Side-chain substitutions in a minibinder against a Cellia C-type lectin

The target is a C-type lectin domain-containing protein from Cellia, and the sequence shown may be just one domain of it.

Target sequence: MLAMEVHGRRYTAYHRPADFFQAWQQCRLMGGQLAPIESEQENSQVVAAIRAVGDLRQQWIIGGTDVGFDGNFLWIGLNQQINYANFFDGEPNNHNGGEDCLTIGIAGTDKWNDIPCHHRQIGFVCAFTD

Its site combines helical residues, including Phe21, Trp24, Gln25, Arg28, Leu29 and Ile76, with loops that carry Val67, Gly68, Glu99 and His118. The binder is a 71-residue minibinder that meets this surface with two helices.

Starting binder sequence: MTEEEKEKYLEKSIKRLVEDLKEGLIMKKDILKRAIKNPSEENLETLKAFLENMEKLIETKIEMFIDVINQ

Nothing here comes from an assay: all structures and effects on binding are computed predictions. Each round compares a variant with the parent, the best design up to that point.

Round 1. Problem: F50N is predicted to impair recognition of the target. True? Solution: True, and severely, so the parent stays. Phe50, on binder helix 2, rests against target Phe21, whereas the asparagine variant cannot be placed reliably on the target. A small polar amide is probably a poor replacement for a ring in this hydrophobic contact.

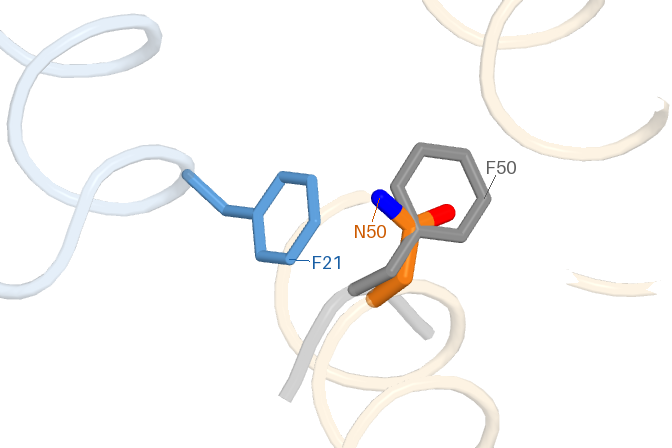
F50N beside target Phe21, with the variant laid onto the parent's pose, the old side chain in gray, the new one in orange and the target in blue. These views use one predicted model apiece and draw its polar contacts as dashes; the text goes by what most predictions agree on, which may be fewer bonds.

Round 2. Problem: Gain, loss or no change from A49G? Solution: A predicted loss, and alanine stays. Ala49 on binder helix 2 also touches target Phe21; with glycine, the binding arrangement becomes uncertain. Removing the methyl group may both cost that contact and loosen the helix.

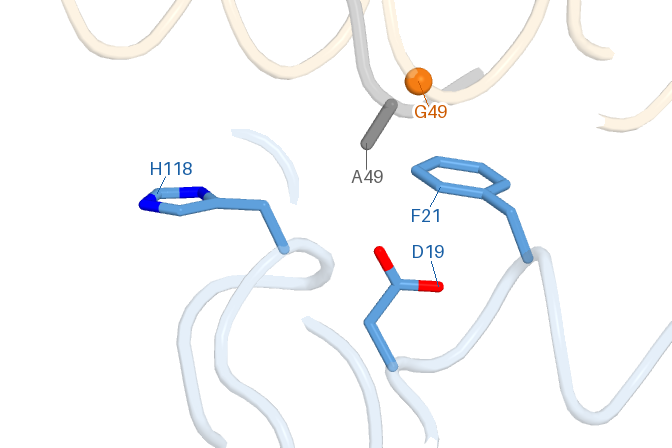
A49G with target Asp19, Phe21 and His118.

Round 3. Problem: Should E45Q be avoided? Solution: Not necessarily; it is predicted to be neutral, and the parent stands. Glutamate and glutamine at this position on binder helix 2 both lie against target His118, suggesting that the contact does not need a negative charge.

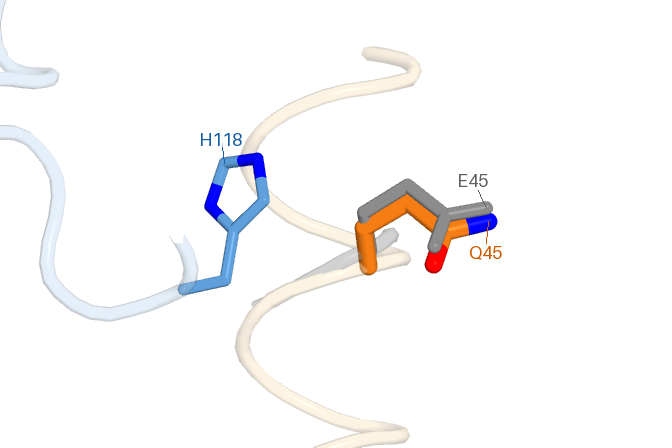
E45Q with target His118.

Round 4. Problem: Up, down or flat: predicted binding after D20R? Solution: Sharply down, so aspartate stays. Asp20 on binder helix 1 forms a salt bridge with target Arg28, and the variant has no dependable pose. Reversing the charge likely turns an attraction into a repulsion.

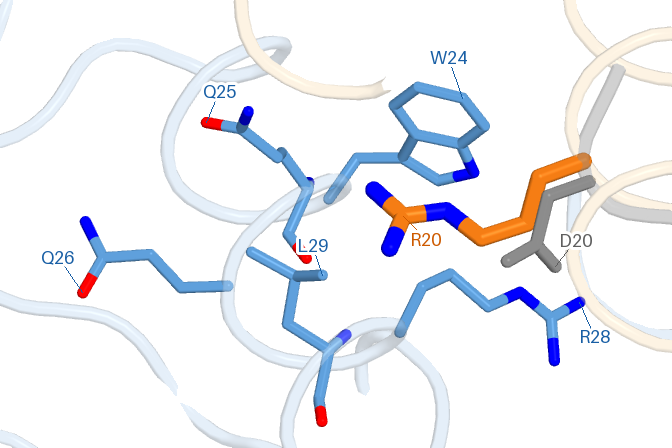
D20R laid onto the parent's pose, with target Trp24, Gln25, Arg28 and Leu29.

Round 5. Problem: The A49Q variant is predicted to bind better than the parent. Agree or disagree? Solution: Disagree; it is modelled to bind worse and is dropped. Binder Ala49 sits against target Phe21, but glutamine leaves the placement uncertain. Taken with round 2, this suggests a snug space suited to a methyl group.

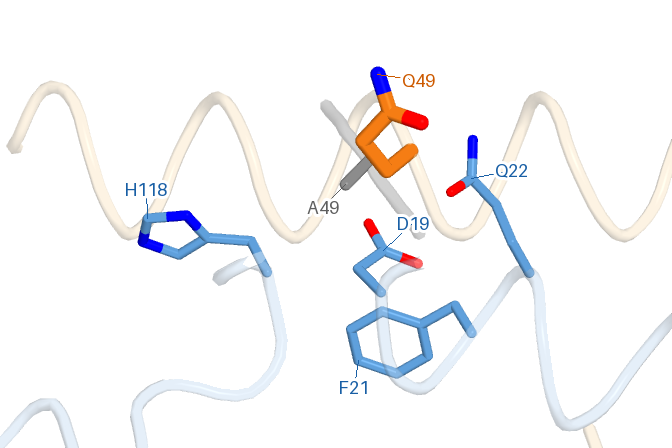
A49Q with target Asp19, Phe21, Gln22 and His118.

Round 6. Problem: K56L would impair recognition of the target. True? Solution: Not true; predicted recognition holds steady, and the parent is retained. Leucine on binder helix 2 touches target Gln25 as lysine does, presumably because both offer a hydrocarbon surface. The hydrogen bond from the backbone of binder Asn53 to Gln25 disappears without evident cost.

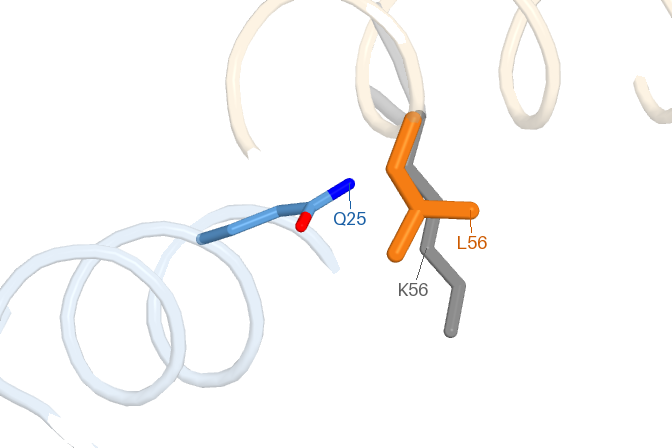
K56L with target Gln25.

Round 7. Problem: Gain, loss or no change from E42Q? Solution: Essentially no predicted change, so it is not kept. On binder helix 2, Gln42 preserves glutamate's contacts with target Pro116 and His118 and adds Asn96. Binder Arg34 gains a salt bridge to target Glu99 and a hydrogen bond to the Gly98 backbone, while binder Asn53 loses its bond to target Gln25. Extra contacts need not mean a better design.

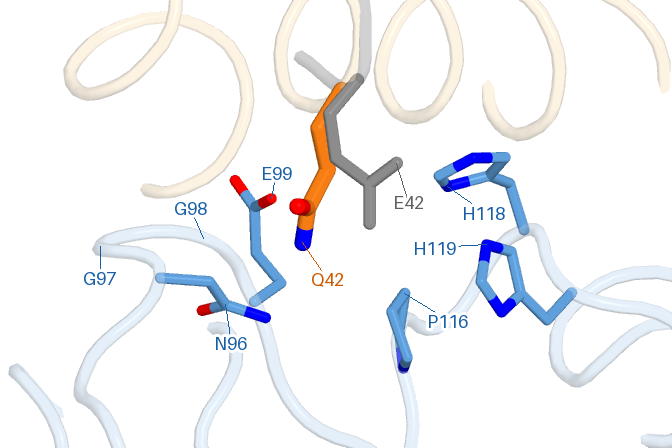
E42Q with target Asn96, Glu99, Pro116 and His118.

Round 8. Problem: Should R16E be avoided? Solution: No, it greatly boosts predicted binding, and the variant becomes the parent. Arg16 on binder helix 1 hydrogen-bonds to the backbone of target Gly31 but lies near the similarly charged target Arg28. Glu16 only grazes Arg28, so relief of repulsion is a likelier explanation than a strong new attraction. Elsewhere, binder Arg34 gains a salt bridge to target Glu99, binder Glu23 trades its bonds to target Trp24 and Arg28 for a hydrogen bond to Asn79, and binder Asn53 loses its bond to target Gln25.

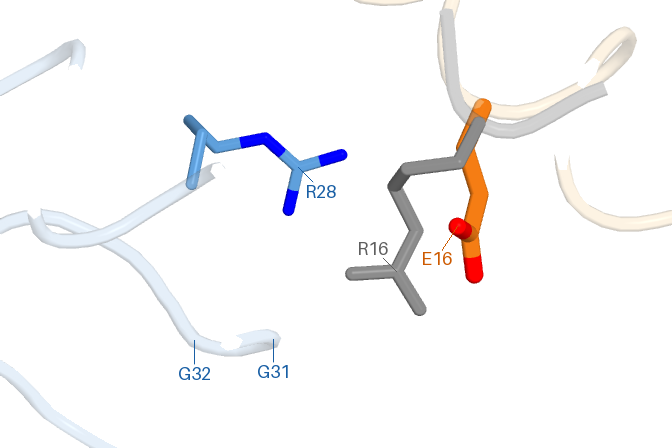
R16E with target Arg28, Gly31 and Gly32.

Round 9. Problem: Up, down or flat: predicted binding after R34K? Solution: Far down, and arginine stays. In the current parent, Arg34 on binder helix 1 forms salt bridges with target Asp70 and Glu99, hydrogen-bonds to the Gly97 backbone and touches Gly98. Lysine retains only the Glu99 interactions, and binder Glu23 loses its bond to target Asn79. Arginine's broad guanidinium group can probably engage these loops in ways an amine cannot.

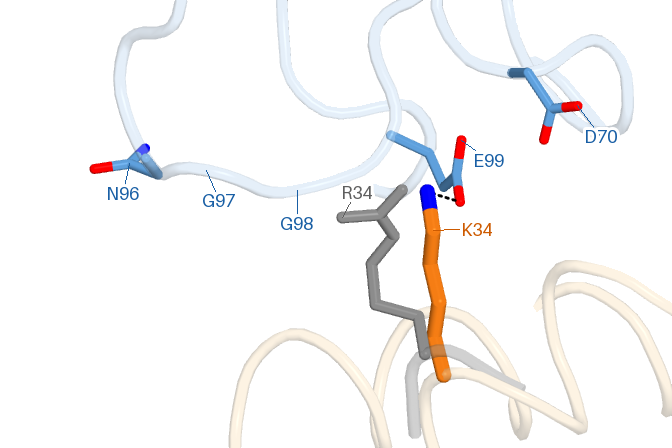
R34K with target Asp70, Gly97, Gly98 and Glu99.

Round 10. Problem: The R34T variant is expected to outperform the parent. Agree or disagree? Solution: Disagree; its predicted binding is worse, so it is set aside. Binder Thr34 touches and hydrogen-bonds to target Glu99 but lacks arginine's salt bridges, and binder Glu23 again loses its bond to target Asn79. The contacts do not explain why threonine costs less than lysine.

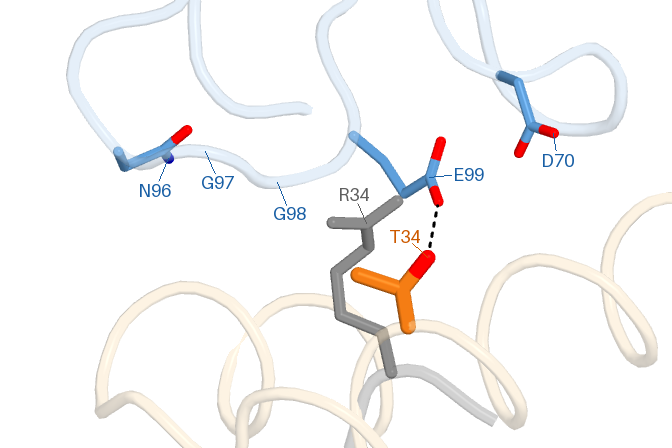
R34T with target Asp70, Gly97, Gly98 and Glu99.

Round 11. Problem: K61V would impair recognition of the target. True? Solution: True, predicted recognition suffers badly, and lysine stays. Lys61 on binder helix 2 leans on target Leu29, whereas valine makes no lasting contact. It is probably too short, and its branching suits helices less well. Binder Thr46 gains contact with target Glu99, but binder Glu23 and Arg34 lose their links to target Asn79 and Gly98, respectively.

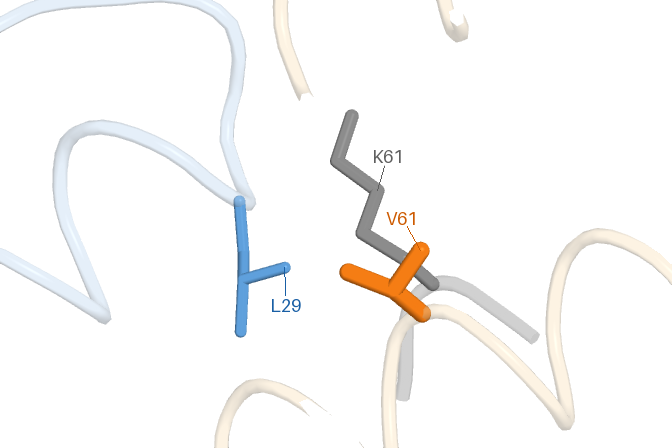
K61V with target Leu29.

Round 12. Problem: Gain, loss or no change from M27V? Solution: A large predicted loss, leaving the parent in place. Met27 on binder helix 1 nestles among target Phe21, Trp24, Val67 and Ile76. The variant yields no trustworthy pose, plausibly because valine cannot span this hydrophobic patch.

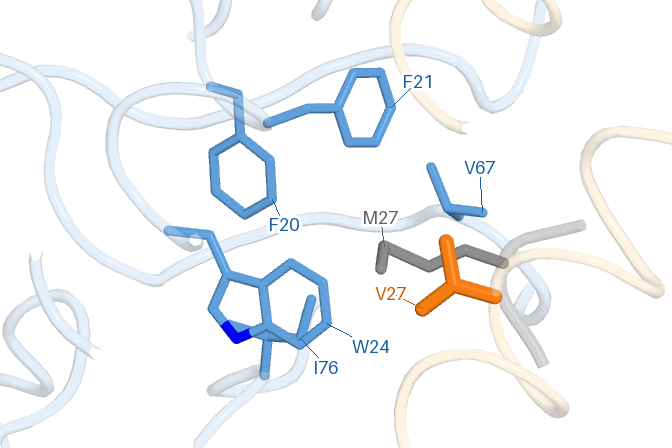
M27V with target Phe21, Trp24, Val67 and Ile76.

Round 13. Problem: Should I31M be avoided? Solution: Yes, predicted binding drops steeply, so isoleucine stays. Ile31 on binder helix 1 touches target Phe21 and Glu99, and its backbone hydrogen-bonds to Glu99. Methionine keeps the packing and adds target Val67, but that bond is lost, as is the contact of binder Lys56 with target Gln25. Shape may matter here, though these changes hardly explain so large a drop.

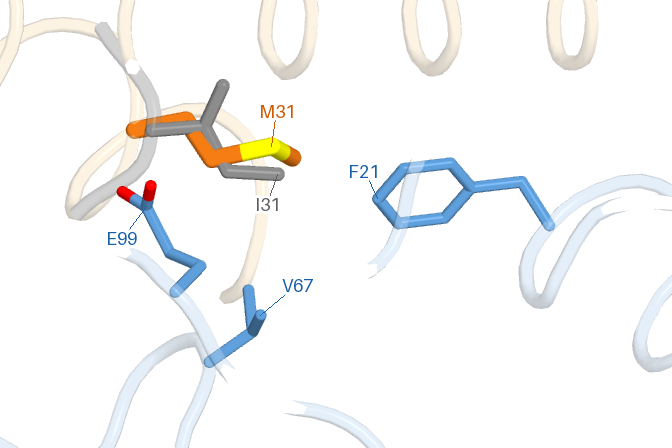
I31M with target Phe21, Val67 and Glu99.

Round 14. Problem: Up, down or flat: predicted binding after N53A? Solution: Strongly up, and N53A joins R16E in the parent. Asn53 on binder helix 2 touches target Phe21 and Gln22; alanine touches only Phe21. Binder Leu57 now reaches target Trp24, and binder Glu23 leaves target Asn79 to regain its bonds with Trp24 and Arg28. A nonpolar side chain may settle beside the Phe21 ring more readily than an amide.

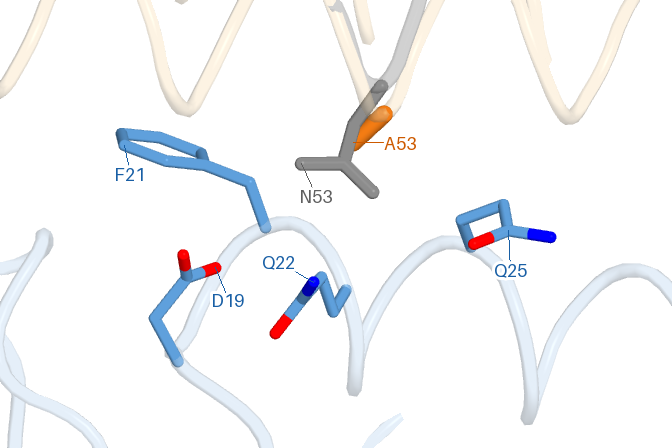
N53A with target Phe21, Gln22 and Gln25.

Round 15. Problem: The M27Y variant is a better predicted binder than the parent. Agree or disagree? Solution: Disagree; it fares far worse and is discarded. Binder Tyr27 keeps methionine's contacts with target Val67 and Ile76 but loses Phe21 and Trp24. Although binder Asp20 gains contact with Trp24, binder Glu23 loses its restored bonds and binder Asp30 parts from Val67. A rigid ring apparently cannot fit the patch as flexible methionine does.

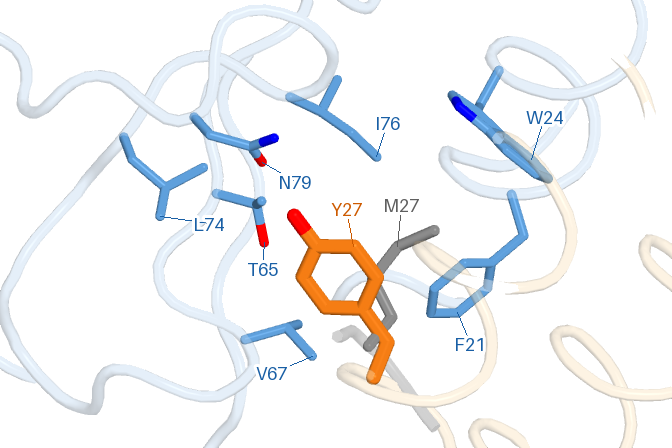
M27Y with target Phe21, Trp24, Val67 and Ile76.

Round 16. Problem: E11K would impair recognition of the target. True? Solution: Not true; modelled recognition is about the same, and the parent stands. Neither side chain at this position on binder helix 1 consistently meets the target, which likely explains the tolerance. Binder Ala49 loses contact with target His118 at no apparent cost.

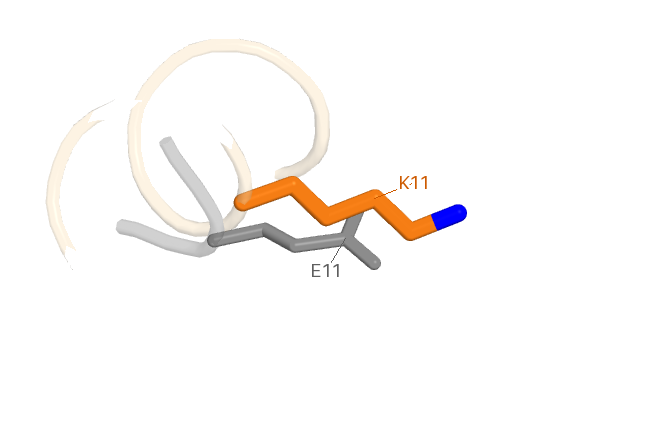
E11K, with no target residue near enough to be drawn.

Round 17. Problem: Gain, loss or no change from E23I? Solution: A predicted gain, and E23I is carried forward. Glu23 on binder helix 1 hydrogen-bonds to target Trp24 and pairs with Arg28; isoleucine instead lies against target Trp24 and Ile76. Binder Asp20 and Ile26 also gain contact with target Trp24 and Gly68, respectively. Covering hydrophobic surface seems worth more here than the polar bonds given up.

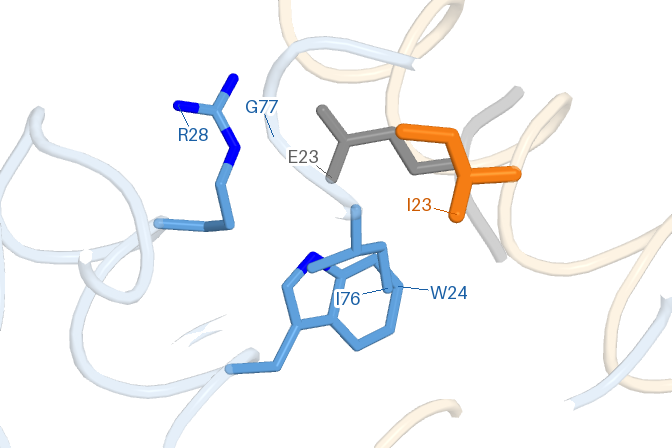
E23I with target Trp24, Arg28 and Ile76.

Round 18. Problem: Should K61M be avoided? Solution: Not necessarily; its computed effect is neutral, and lysine stays. Binder Met61 preserves the contact with target Leu29 that valine loses, suggesting that reach matters more than charge. Binder Glu16 gains a salt bridge to target Arg28 and binder Ile23 touches target Asn79, while binder Arg34 loses its bridge to target Glu99 and binder Leu57 leaves target Trp24.

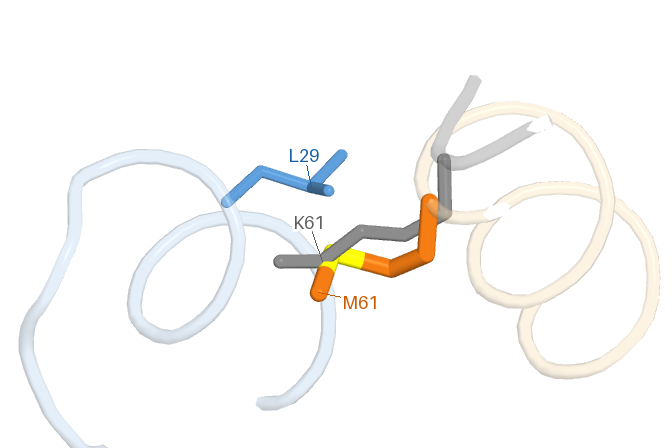
K61M with target Leu29.

Round 19. Problem: Up, down or flat: predicted binding after A53V? Solution: Flat, so alanine stays. Binder Val53 keeps the contact with target Phe21 and adds Gln22 and Gln25. Binder Glu19, Asp20 and Arg34 gain interactions with target Arg28, Gln25 and Gly97, respectively, but binder Lys56 leaves Gln25 and binder Leu57 leaves target Trp24 and Leu29. These shifts may simply cancel.

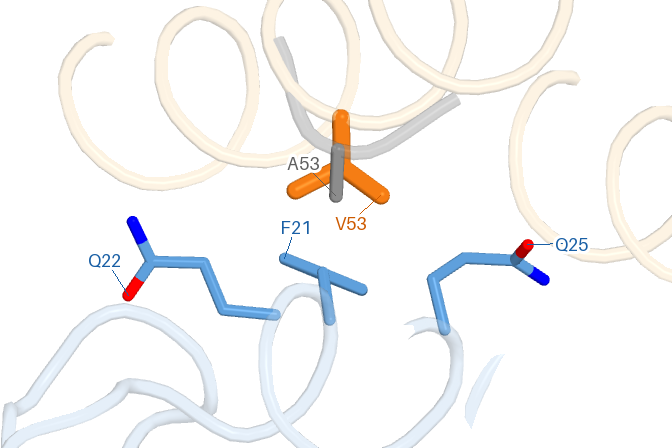
A53V with target Phe21, Gln22 and Gln25.

The best design of the series carries R16E, E23I and N53A. It is predicted to bind far better than the start, with a confidently modelled interface.

Final binder sequence: MTEEEKEKYLEKSIKELVEDLKIGLIMKKDILKRAIKNPSEENLETLKAFLEAMEKLIETKIEMFIDVINQ

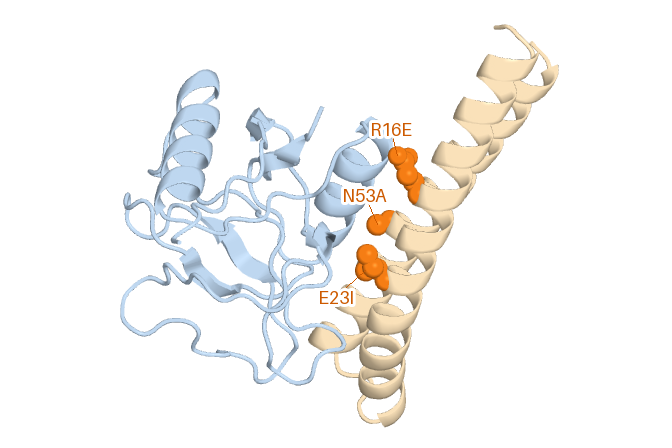
The final complex, with the target in pale blue, the binder in pale orange and the side chains changed by R16E, E23I and N53A as orange spheres.

Against this target, the predictions favor a closely fitted nonpolar surface over Phe21, Trp24, Val67 and Ile76. The binder supplies it with Ile23, flexible Met27, branched Ile31, aromatic Phe50, small Ala49, and alanine or valine at position 53. Around this core, they favor acidic residues at binder positions 16 and 20 near target Arg28, arginine at binder position 34 for the target's Gly97 to Glu99 loop, and a long side chain at binder position 61 to reach target Leu29.

Binder positions 11, 42, 45 and 56 tolerate the substitutions tried. The predictions argue against placing arginine near target Arg28 and, on the binder, against valine or tyrosine at 27, methionine at 31, lysine or threonine at 34, glycine or glutamine at 49, asparagine at 50 and valine at 61.